# Reshaping a minibinder against ribosomal protein uL6

Our target was the bacterial large ribosomal subunit protein uL6.

Target sequence: MSRIGKLPIEIPKGVKISYIDSNLMVEGPKGSLGRRIMSGVSIDLTDNTITVSRDNDGIKSRSAHGLTRTLINNMVTGVTTGFETALEINGVGYRAELKGDVLNLSLGYSHPINFQLPKGINVEVDKMTKLLVKGIDKELVGQTAAKIRAFRGPEPYKGKGVKYANETILRKAGKTGKK

Starting binder: MKELLRKILKIIEGESEGMQDEILEYAMEYKNRKEKEGKLTEEEEEVVEIAREVYFGSEKAFWKLVDIIEKELSQ

Predicted complex (target, then binder):
């Protein structure tokens, strides 16, 4: 029962949380998220904090505690500030265009890619080469950004392709790998 | 392997708000280092791919990772 050193999660102003029958609902300025909390952990909702505790010190129990704490933090952050992942497209003629809820990508293949955006995801496109993937569900934002990058990941010689904006590309033709 | 898994477990148990991000970041750093040394095993590469799925929010992948940790770190 290693409860020492685990910080409570602070509930920001403007966020309302309910926990009923293992179902956690988190409501904030940007929307609402819900999740069923796994067995083996306990939630204590006090004043302006959430405390997650575990049944024992086994690896599975410690892992359930860590996962549950992380998922709750993600929900709180998602409904208050939201999540975003920035992508950059490099390469002559490579570009993106948003057509309604479909992201059209020209990445040097024989024809363009039409990617249907998931519900809850918005993408902002700047100068056809800079993308900002946004939403309140961290996992959905991350998965969407990863899928877009996977259409043509950065190649190691000229750095052409789709990369995360803060990603460093190791280039094989030498260690010139400047950003 | 045990170096990789011990660090991942420490990240899981930490109080970080970015546990999933930290796991993937560390796993990729580990993979890059081991590839340069020519010492990356198939099992280690599998762990890195599972970490990628965890980053994307797969709860199933998370428990698969924990099972590997438990098996390999049990004495």
């Amino acid at each position: 029962m290693s409860r020492i050193g685990k910080l409570p999660i602070e509930i920001p102003k403007g966020v309302k949380i309910s926990y009923i029958d293992s179902n956690l609902m988190v409501e904030g300025p940007k929307g609402s998220l819900g999740r069923r909390i796994m067995s083996g952990v306990s939630i204590d909702l006090t004043d302006n904090t959430i405390t997650v505790s575990r049944d024992n010190d086994g690896i599975k129990s410690r892992s359930a505690h860590g996962l549950t704490r992380t998922l709750i933090n993600n929900m709180v952050t998602g409904v208050t500030t939201g999540f975003e992942t920035a992508l950059e497209i490099n390469g002559v003629g490579y570009r993106a265009e948003l057509k309604g809820d479909v992201l059209n990508l020209s990445l040097g293949y024989s024809h363009p890619i039409n990617f249907q955006l998931p519900k809850g995801i918005n993408v902002e496109v700047d100068k056809m080469t800079k993308l900002l993937v946004k939403g309140i569900d961290k996992e959905l934002v991350g998965q969407t950004a990863a899928k877009i990058r996977a259409f043509r990941g950065p190649e190691p010689y000229k750095g052409k392709g789709v990369k995360y904006a803060n990603e460093t590309i190791l280039r094989k033709a030498g260690k010139t790998g400047k950003k | 392997m045990k170096e990789l898994l011990r660090k991942i477990l420490k990240i899981i148990e930490g109080e970080s708000e970015g546990m999933q991000d930290e796991i993937l970041e560390y796993a990729m750093e580990y993979k890059n280092r081991k590839e340069k040394e020519g010492k990356l095993t198939e099992e280690e590469e599998e762990v890195v791919e599972i970490a990628r799925e965890v980053y994307f929010g797969s709860e199933k992948a998370f428990w698969k990772l924990v099972d590997i940790i438990e098996k390999e770190l049990s004495q």

Nobody measured binding here: every structure and every outcome we will discuss is a computer prediction.

## 1. Glu13→Tyr + Glu15→Tyr

Let us begin with two binder glutamates that became tyrosines. Glu13, in helix 1, had formed a salt bridge with target Arg62. Glu15, in the following loop, had rested against target Lys6 and Leu7, hydrogen-bonding to the Lys6 backbone.

Predicted affinity was about the same, so the starting design remained the incumbent, our best so far. Tyr13 lay against Arg62 without the salt bridge, while Tyr15 hydrogen-bonded to target Arg54, touched His65 and Gly66, and bonded through its backbone to Arg69. Gains and losses may have cancelled.

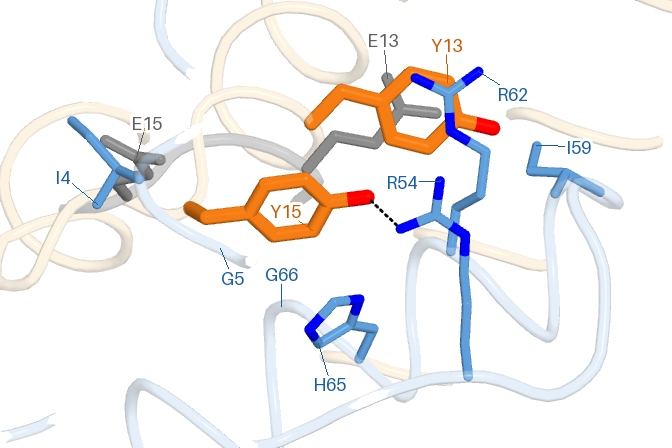
Glu13→Tyr + Glu15→Tyr near target Arg54, Arg62 and His65, with old side chains gray, new ones orange and target residues blue. Only one of the repeated predictions is pictured each time, with dashes for its possible hydrogen bonds; the text goes by what most predictions agree on, which may be fewer bonds.

## 2. Glu17→Gln + Met19→Asn

In the same binder loop, Glu17 had only grazed target Thr70 and Asn73, while Met19, in helix 2, had leaned on target Leu67 and Thr70. Both became amides.

The calculation disfavored this mutant. Gln17 settled against Asn73 and Asn19 hydrogen-bonded to Thr70, but position 19 lost Leu67, and binder Glu15 lost its bond to target Lys6. Giving up methionine's nonpolar contact was a plausible cost, though we cannot separate the substitutions.

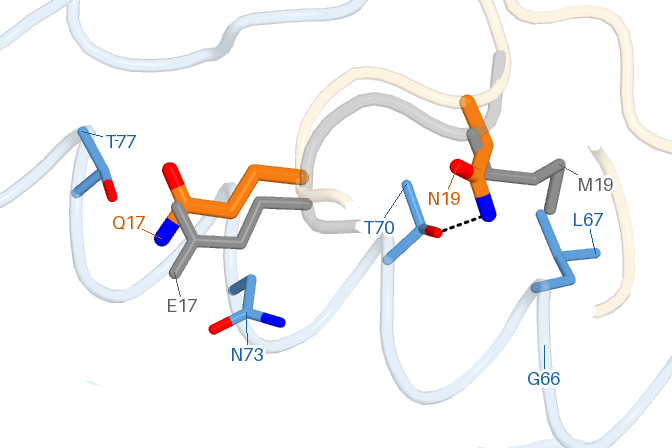
Glu17→Gln + Met19→Asn beside target Leu67, Thr70 and Asn73.

## 3. Glu70→Asn

Over in binder helix 4, asparagine replaced Glu70, which had touched target Ile59 and paired with the positive charge of Lys60.

The substitution was predicted to weaken binding. Shorter and neutral, Asn70 made no lasting contact, which suggested that glutamate's reach and charge mattered. Binder Glu15 also released target Lys6, but the first mutant had tolerated that loss.

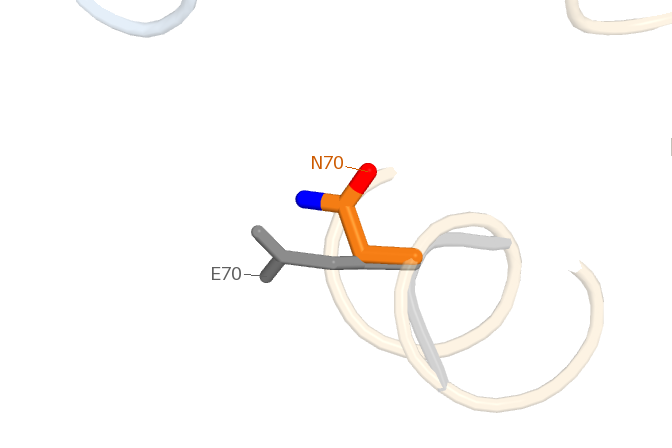
Glu70→Asn, with the old binder overlaid on the new pose and no target residue near enough to draw.

## 4. Phe62→Ile + Glu70→Ser

Here serine replaced that same salt-bridging glutamate, and isoleucine replaced binder Phe62, whose ring had lain against target Ser63 and Leu67.

The pair was inferior by the score. The binder shifted on the target: Ile62 touched Leu67 and Leu71, and Ser70 touched Lys60 without a salt bridge. Binder Asp21 also lost its pairing with target Lys138. Removing Glu70 probably contributed again, leaving isoleucine's own effect uncertain.

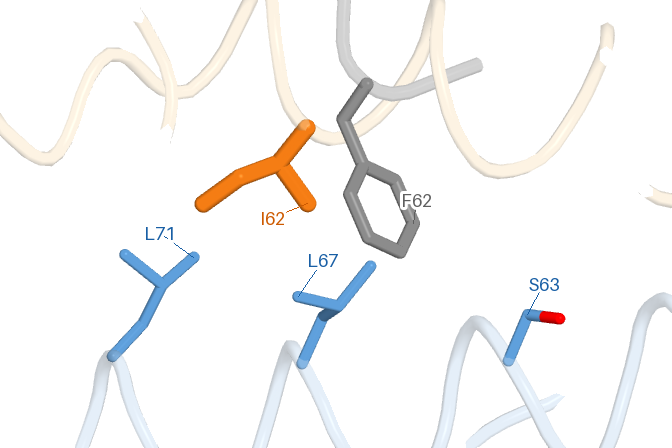
Phe62→Ile among target Ser63, Leu67 and Leu71.

## 5. Glu17→Leu + Met28→Leu

Next came two leucines. One replaced binder Glu17, with its faint contact to target Thr70 and Asn73; the other replaced Met28 in helix 2, which had no persistent target partner.

Predicted affinity was higher, and this mutant became the incumbent. Leu17 nestled against target Ile9, Arg69 and Asn73, while Leu28 stayed off the interface. Binder Glu15 traded its bond to target Lys6 for one to His65 and also touched Arg62. A better seated loop was a likely explanation, although Leu28 might have helped within the binder's fold.

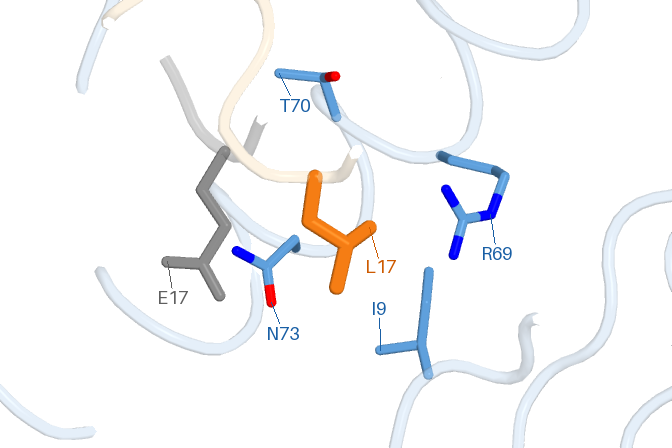
Glu17→Leu with target Ile9, Arg69, Thr70 and Asn73.

## 6. Leu17→Ser

What happened when the binder's new Leu17, lying against target Ile9, Arg69 and Asn73, became a small, polar serine?

The calculation had no real preference, and leucine stayed. Ser17 lost Ile9, kept the other two partners and hydrogen-bonded through its backbone to target Thr70. Perhaps that bond compensated, or perhaps removing glutamate had mattered more than adding a hydrophobic group.

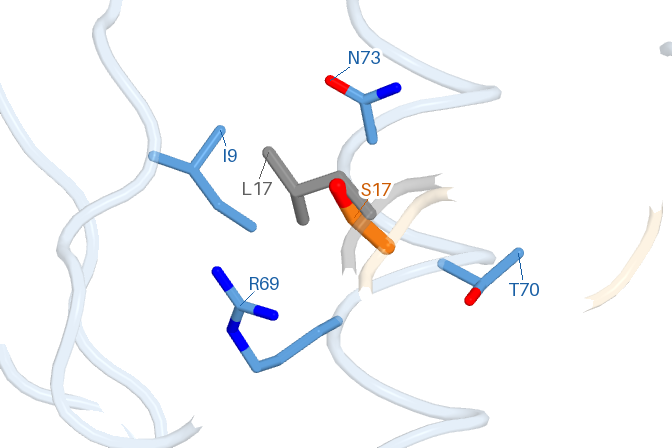
Leu17→Ser beside target Ile9, Arg69, Thr70 and Asn73.

## 7. Gly57→Val + Glu59→Tyr

This mutant enlarged two binder residues. Gly57, in the loop before helix 4, had skimmed target Leu71 and Glu139. Glu59, within that helix, had formed a salt bridge with target Arg35 and touched Leu67.

Together the substitutions were expected to hurt. Val57 met target Lys138 and Glu139, and Tyr59 hydrogen-bonded to Arg35 while touching Leu71 and Glu139. Those contacts may not have repaid the lost charge pair or glycine's backbone freedom. Binder Glu15 also lost interactions with target Arg54, Arg62 and His65.

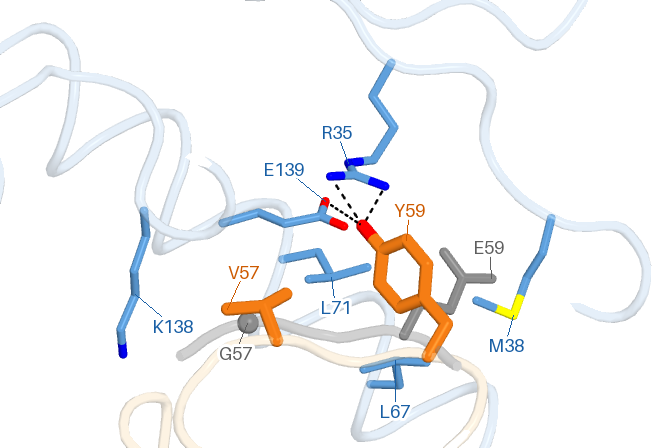
Gly57→Val + Glu59→Tyr near target Arg35, Leu71, Lys138 and Glu139.

## 8. Ser58→Lys

Between those positions, lysine replaced binder Ser58, a loop residue that had just brushed target Glu139.

Predicted binding hardly moved, and the incumbent stood. Lys58 formed no salt bridge with Glu139 and only grazed target Gln143. Notice that binder Glu15 lost the same interactions as in the previous mutant, so they alone probably did not explain that decline.

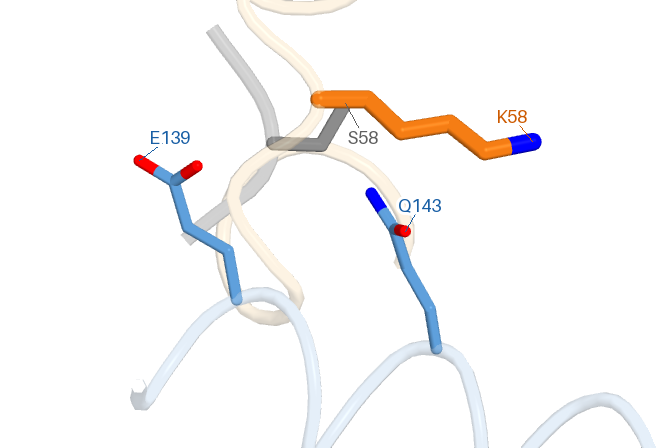
Ser58→Lys with target Glu139 and Gln143.

## 9. Ile12→Gln

Back in binder helix 1, Ile12 had rested on target Ser63. It became glutamine.

This mutant's predicted affinity was lower. Gln12 did hydrogen-bond to Ser63, while binder Glu15 again loosened its hold. A polar group must shed water to enter an interface, and the new bond may have been worth less than isoleucine's nonpolar fit.

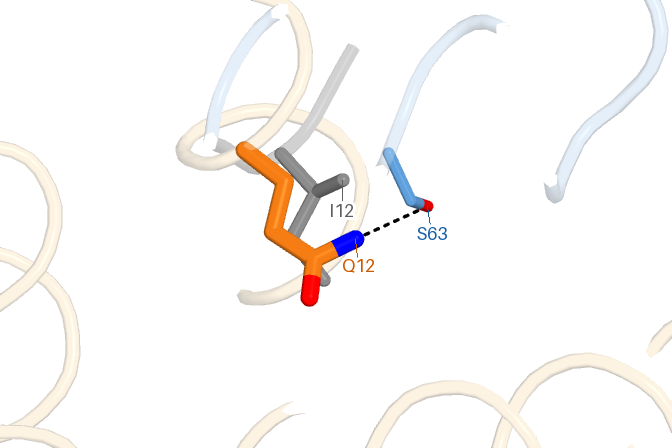
Ile12→Gln opposite target Ser63.

## 10. Leu17→Asp + Trp63→Phe

Aspartate now replaced binder Leu17, the neighbor of target Ile9, Arg69 and Asn73. In helix 4, phenylalanine replaced Trp63, which had covered target Ser63, Ala64 and Leu67.

The calculation strongly disfavored the combination. Asp17 made only glancing contacts, and Phe63 kept Ala64 and Leu67 but exchanged Ser63 for target Met38. The loosened loop, the smaller ring or both could have been responsible.

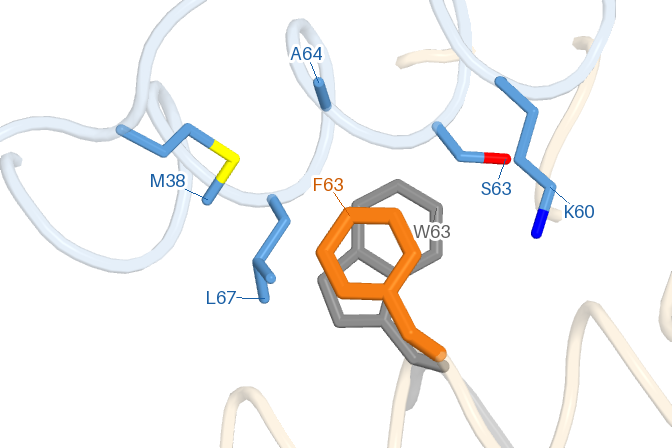
Trp63→Phe among target Met38, Ser63, Ala64 and Leu67.

## 11. Trp63→Met

This time binder Trp63 changed alone, with methionine replacing the ring that had spanned target Ser63, Ala64 and Leu67.

Binding was predicted to weaken sharply. Met63 found no stable contact, and binder Glu15 lost interactions too. Hydrophobic character was apparently not enough; this patch seemed to need the broad, rigid face of tryptophan.

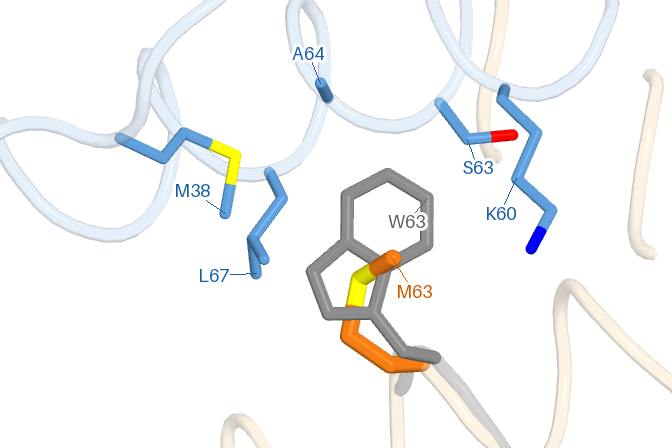
Trp63→Met near target Lys60, Ser63, Ala64 and Leu67.

## 12. Glu35→Leu

In binder helix 2, leucine took the place of Glu35, which had leaned against target Leu170.

The mutant was about level by the score and was not kept. Leu35 touched the same residue. Pairing two leucines sounds attractive, but this contact may have been too peripheral to matter.

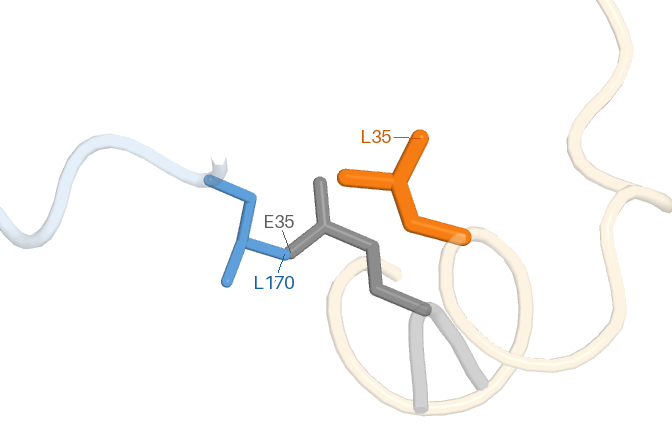
Glu35→Leu beside target Leu170.

## 13. Leu17→Glu + Trp63→Leu

Binder Leu17, which had touched target Ile9, Arg69 and Asn73, reverted to glutamate. Meanwhile Trp63, lying over target Ser63, Ala64 and Leu67, became leucine.

Predicted affinity was far lower. Glu17 scarcely reached Asn73, and Leu63 retained only Leu67. Both sites lost packing, and the earlier methionine mutant suggested that removing tryptophan could account for much of the drop.

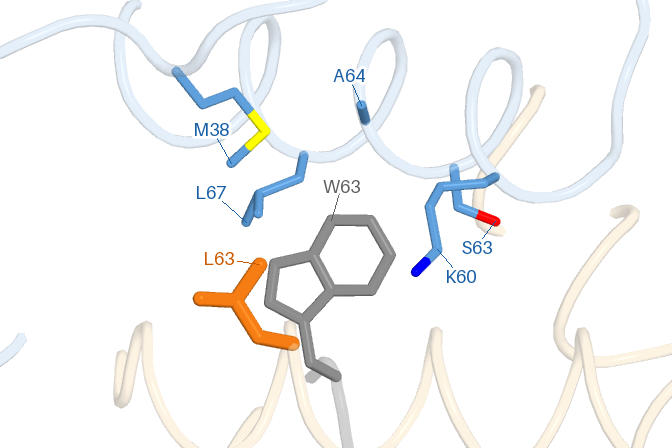
Trp63→Leu with target Ser63, Ala64 and Leu67.

## 14. Trp63→Glu

Here a charged glutamate replaced binder Trp63 on the patch formed by target Ser63, Ala64 and Leu67.

This substitution was expected to hurt badly. Glu63 held no lasting contact, even with target Lys60 nearby. As with the other replacements at this position, the loss of tryptophan's large surface offered the simplest explanation.

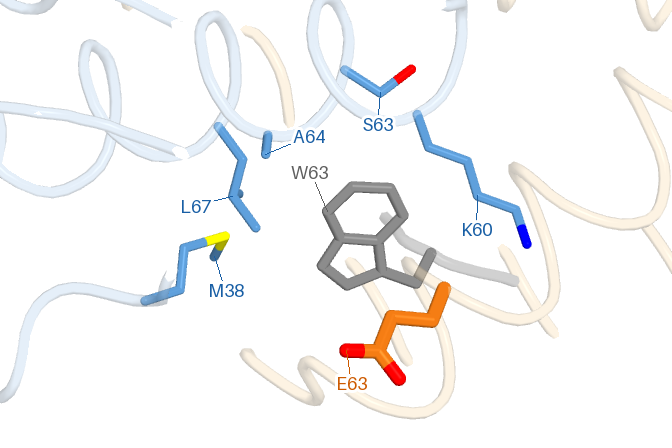
Trp63→Glu near target Lys60, Ser63, Ala64 and Leu67.

## 15. Ser16→Asp

Let us return to the binder's first loop, where Ser16 had lightly touched target Arg69 and Thr70. It became aspartate.

The calculation favored the mutant, making it the new incumbent. Asp16 still only brushed the same residues, and far away binder Glu59 gained contact with target Met38. The contacts did not really explain the gain, though attraction to the positive Arg69 was one possibility.

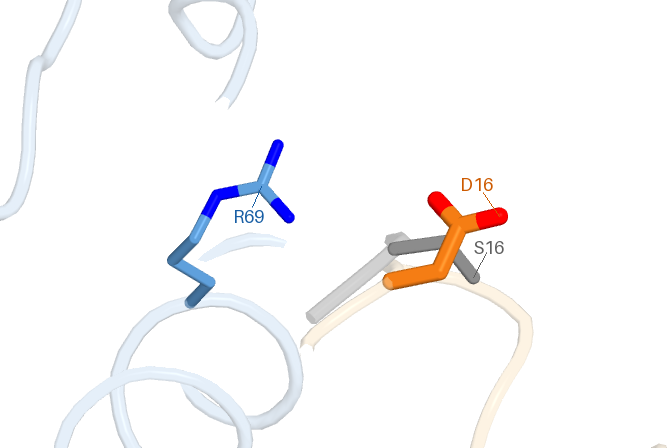
Ser16→Asp beside target Arg69.

## 16. Asp67→Trp

In binder helix 4, tryptophan replaced Asp67, which had formed a salt bridge with target Lys60.

Predicted affinity was essentially unchanged, so aspartate stayed. Trp67 had no consistent target partner. This salt bridge appeared dispensable, perhaps because binder Glu70 was still available to pair with the same lysine.

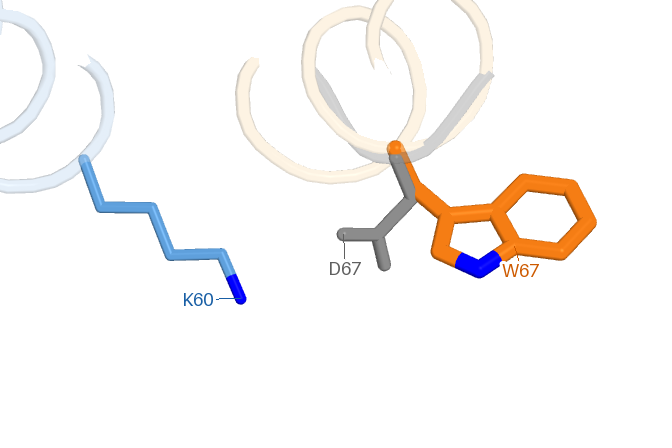
Asp67→Trp with target Lys60.

## 17. Phe56→Trp

In binder helix 3, Phe56 had lain against target Gly142 and Tyr164, with a hydrogen bond joining its backbone to that of target Glu139. It became tryptophan.

The mutant was superior by the score and took over as incumbent. Trp56 kept the backbone bond and Gly142, left Tyr164, and reached target Thr85, Lys138 and Val141. Binder Tyr55 also settled against Lys138. The larger ring probably filled this surface more completely.

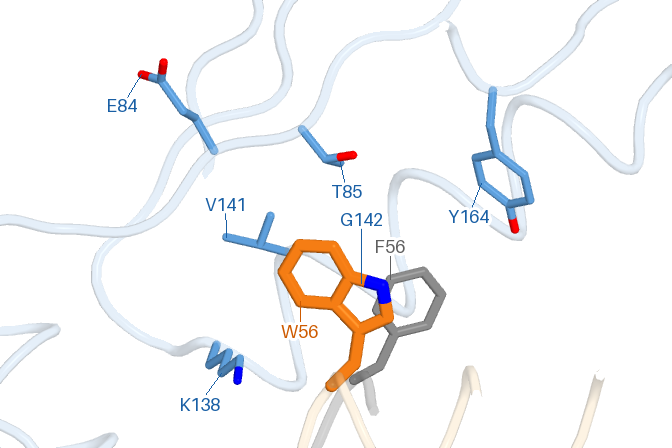
Phe56→Trp among target Thr85, Lys138, Val141, Gly142 and Tyr164.

## What uL6 asked of a binder

The best design overall carried Ser16→Asp + Glu17→Leu + Met28→Leu + Phe56→Trp. Its predicted affinity was far higher than the starting design's, and its interface was modelled with confidence.

Final binder: MKELLRKILKIIEGEDLGMQDEILEYALEYKNRKEKEGKLTEEEEEVVEIAREVYWGSEKAFWKLVDIIEKELSQ

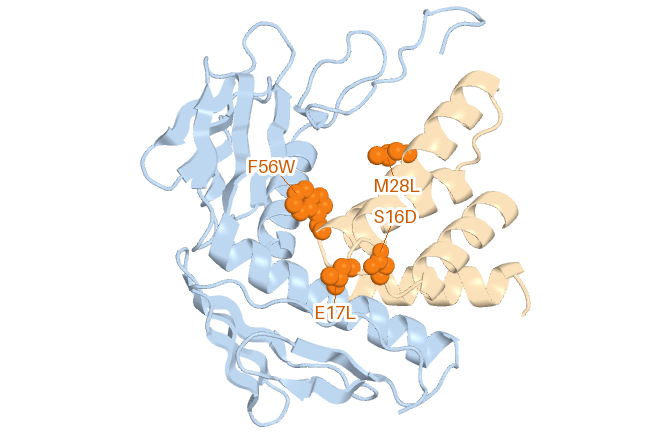
The whole final complex, with the target pale blue, the binder pale orange and side chains that differ from the start as orange spheres.

So what should we take away? The predictions favored a large aromatic side chain on each of two target patches: binder Trp63 over Ser63, Ala64 and Leu67, and binder Trp56 against Thr85, Lys138, Val141 and Gly142. Every mutant lacking Trp63 fared far worse. They also favored nonpolar Ile12 against target Ser63 and the long, acidic Glu70 opposite target Lys60. Keeping binder Met19, Glu59 and Phe62 looked prudent, although each was changed only in a double mutant.

In the binder's first loop, the calculation preferred aspartate to serine at 16 and accepted leucine or serine at 17. Acidic residues at 17 made little contact and appeared in poorer designs, always alongside other differences. The substitutions at binder positions 35, 58 and 67 made little difference.

By these predictions, the things to avoid were shrinking Trp63, replacing Glu70 with a short neutral residue, and trading nonpolar packing near target Ser63 and Leu67 for a hydrogen bond.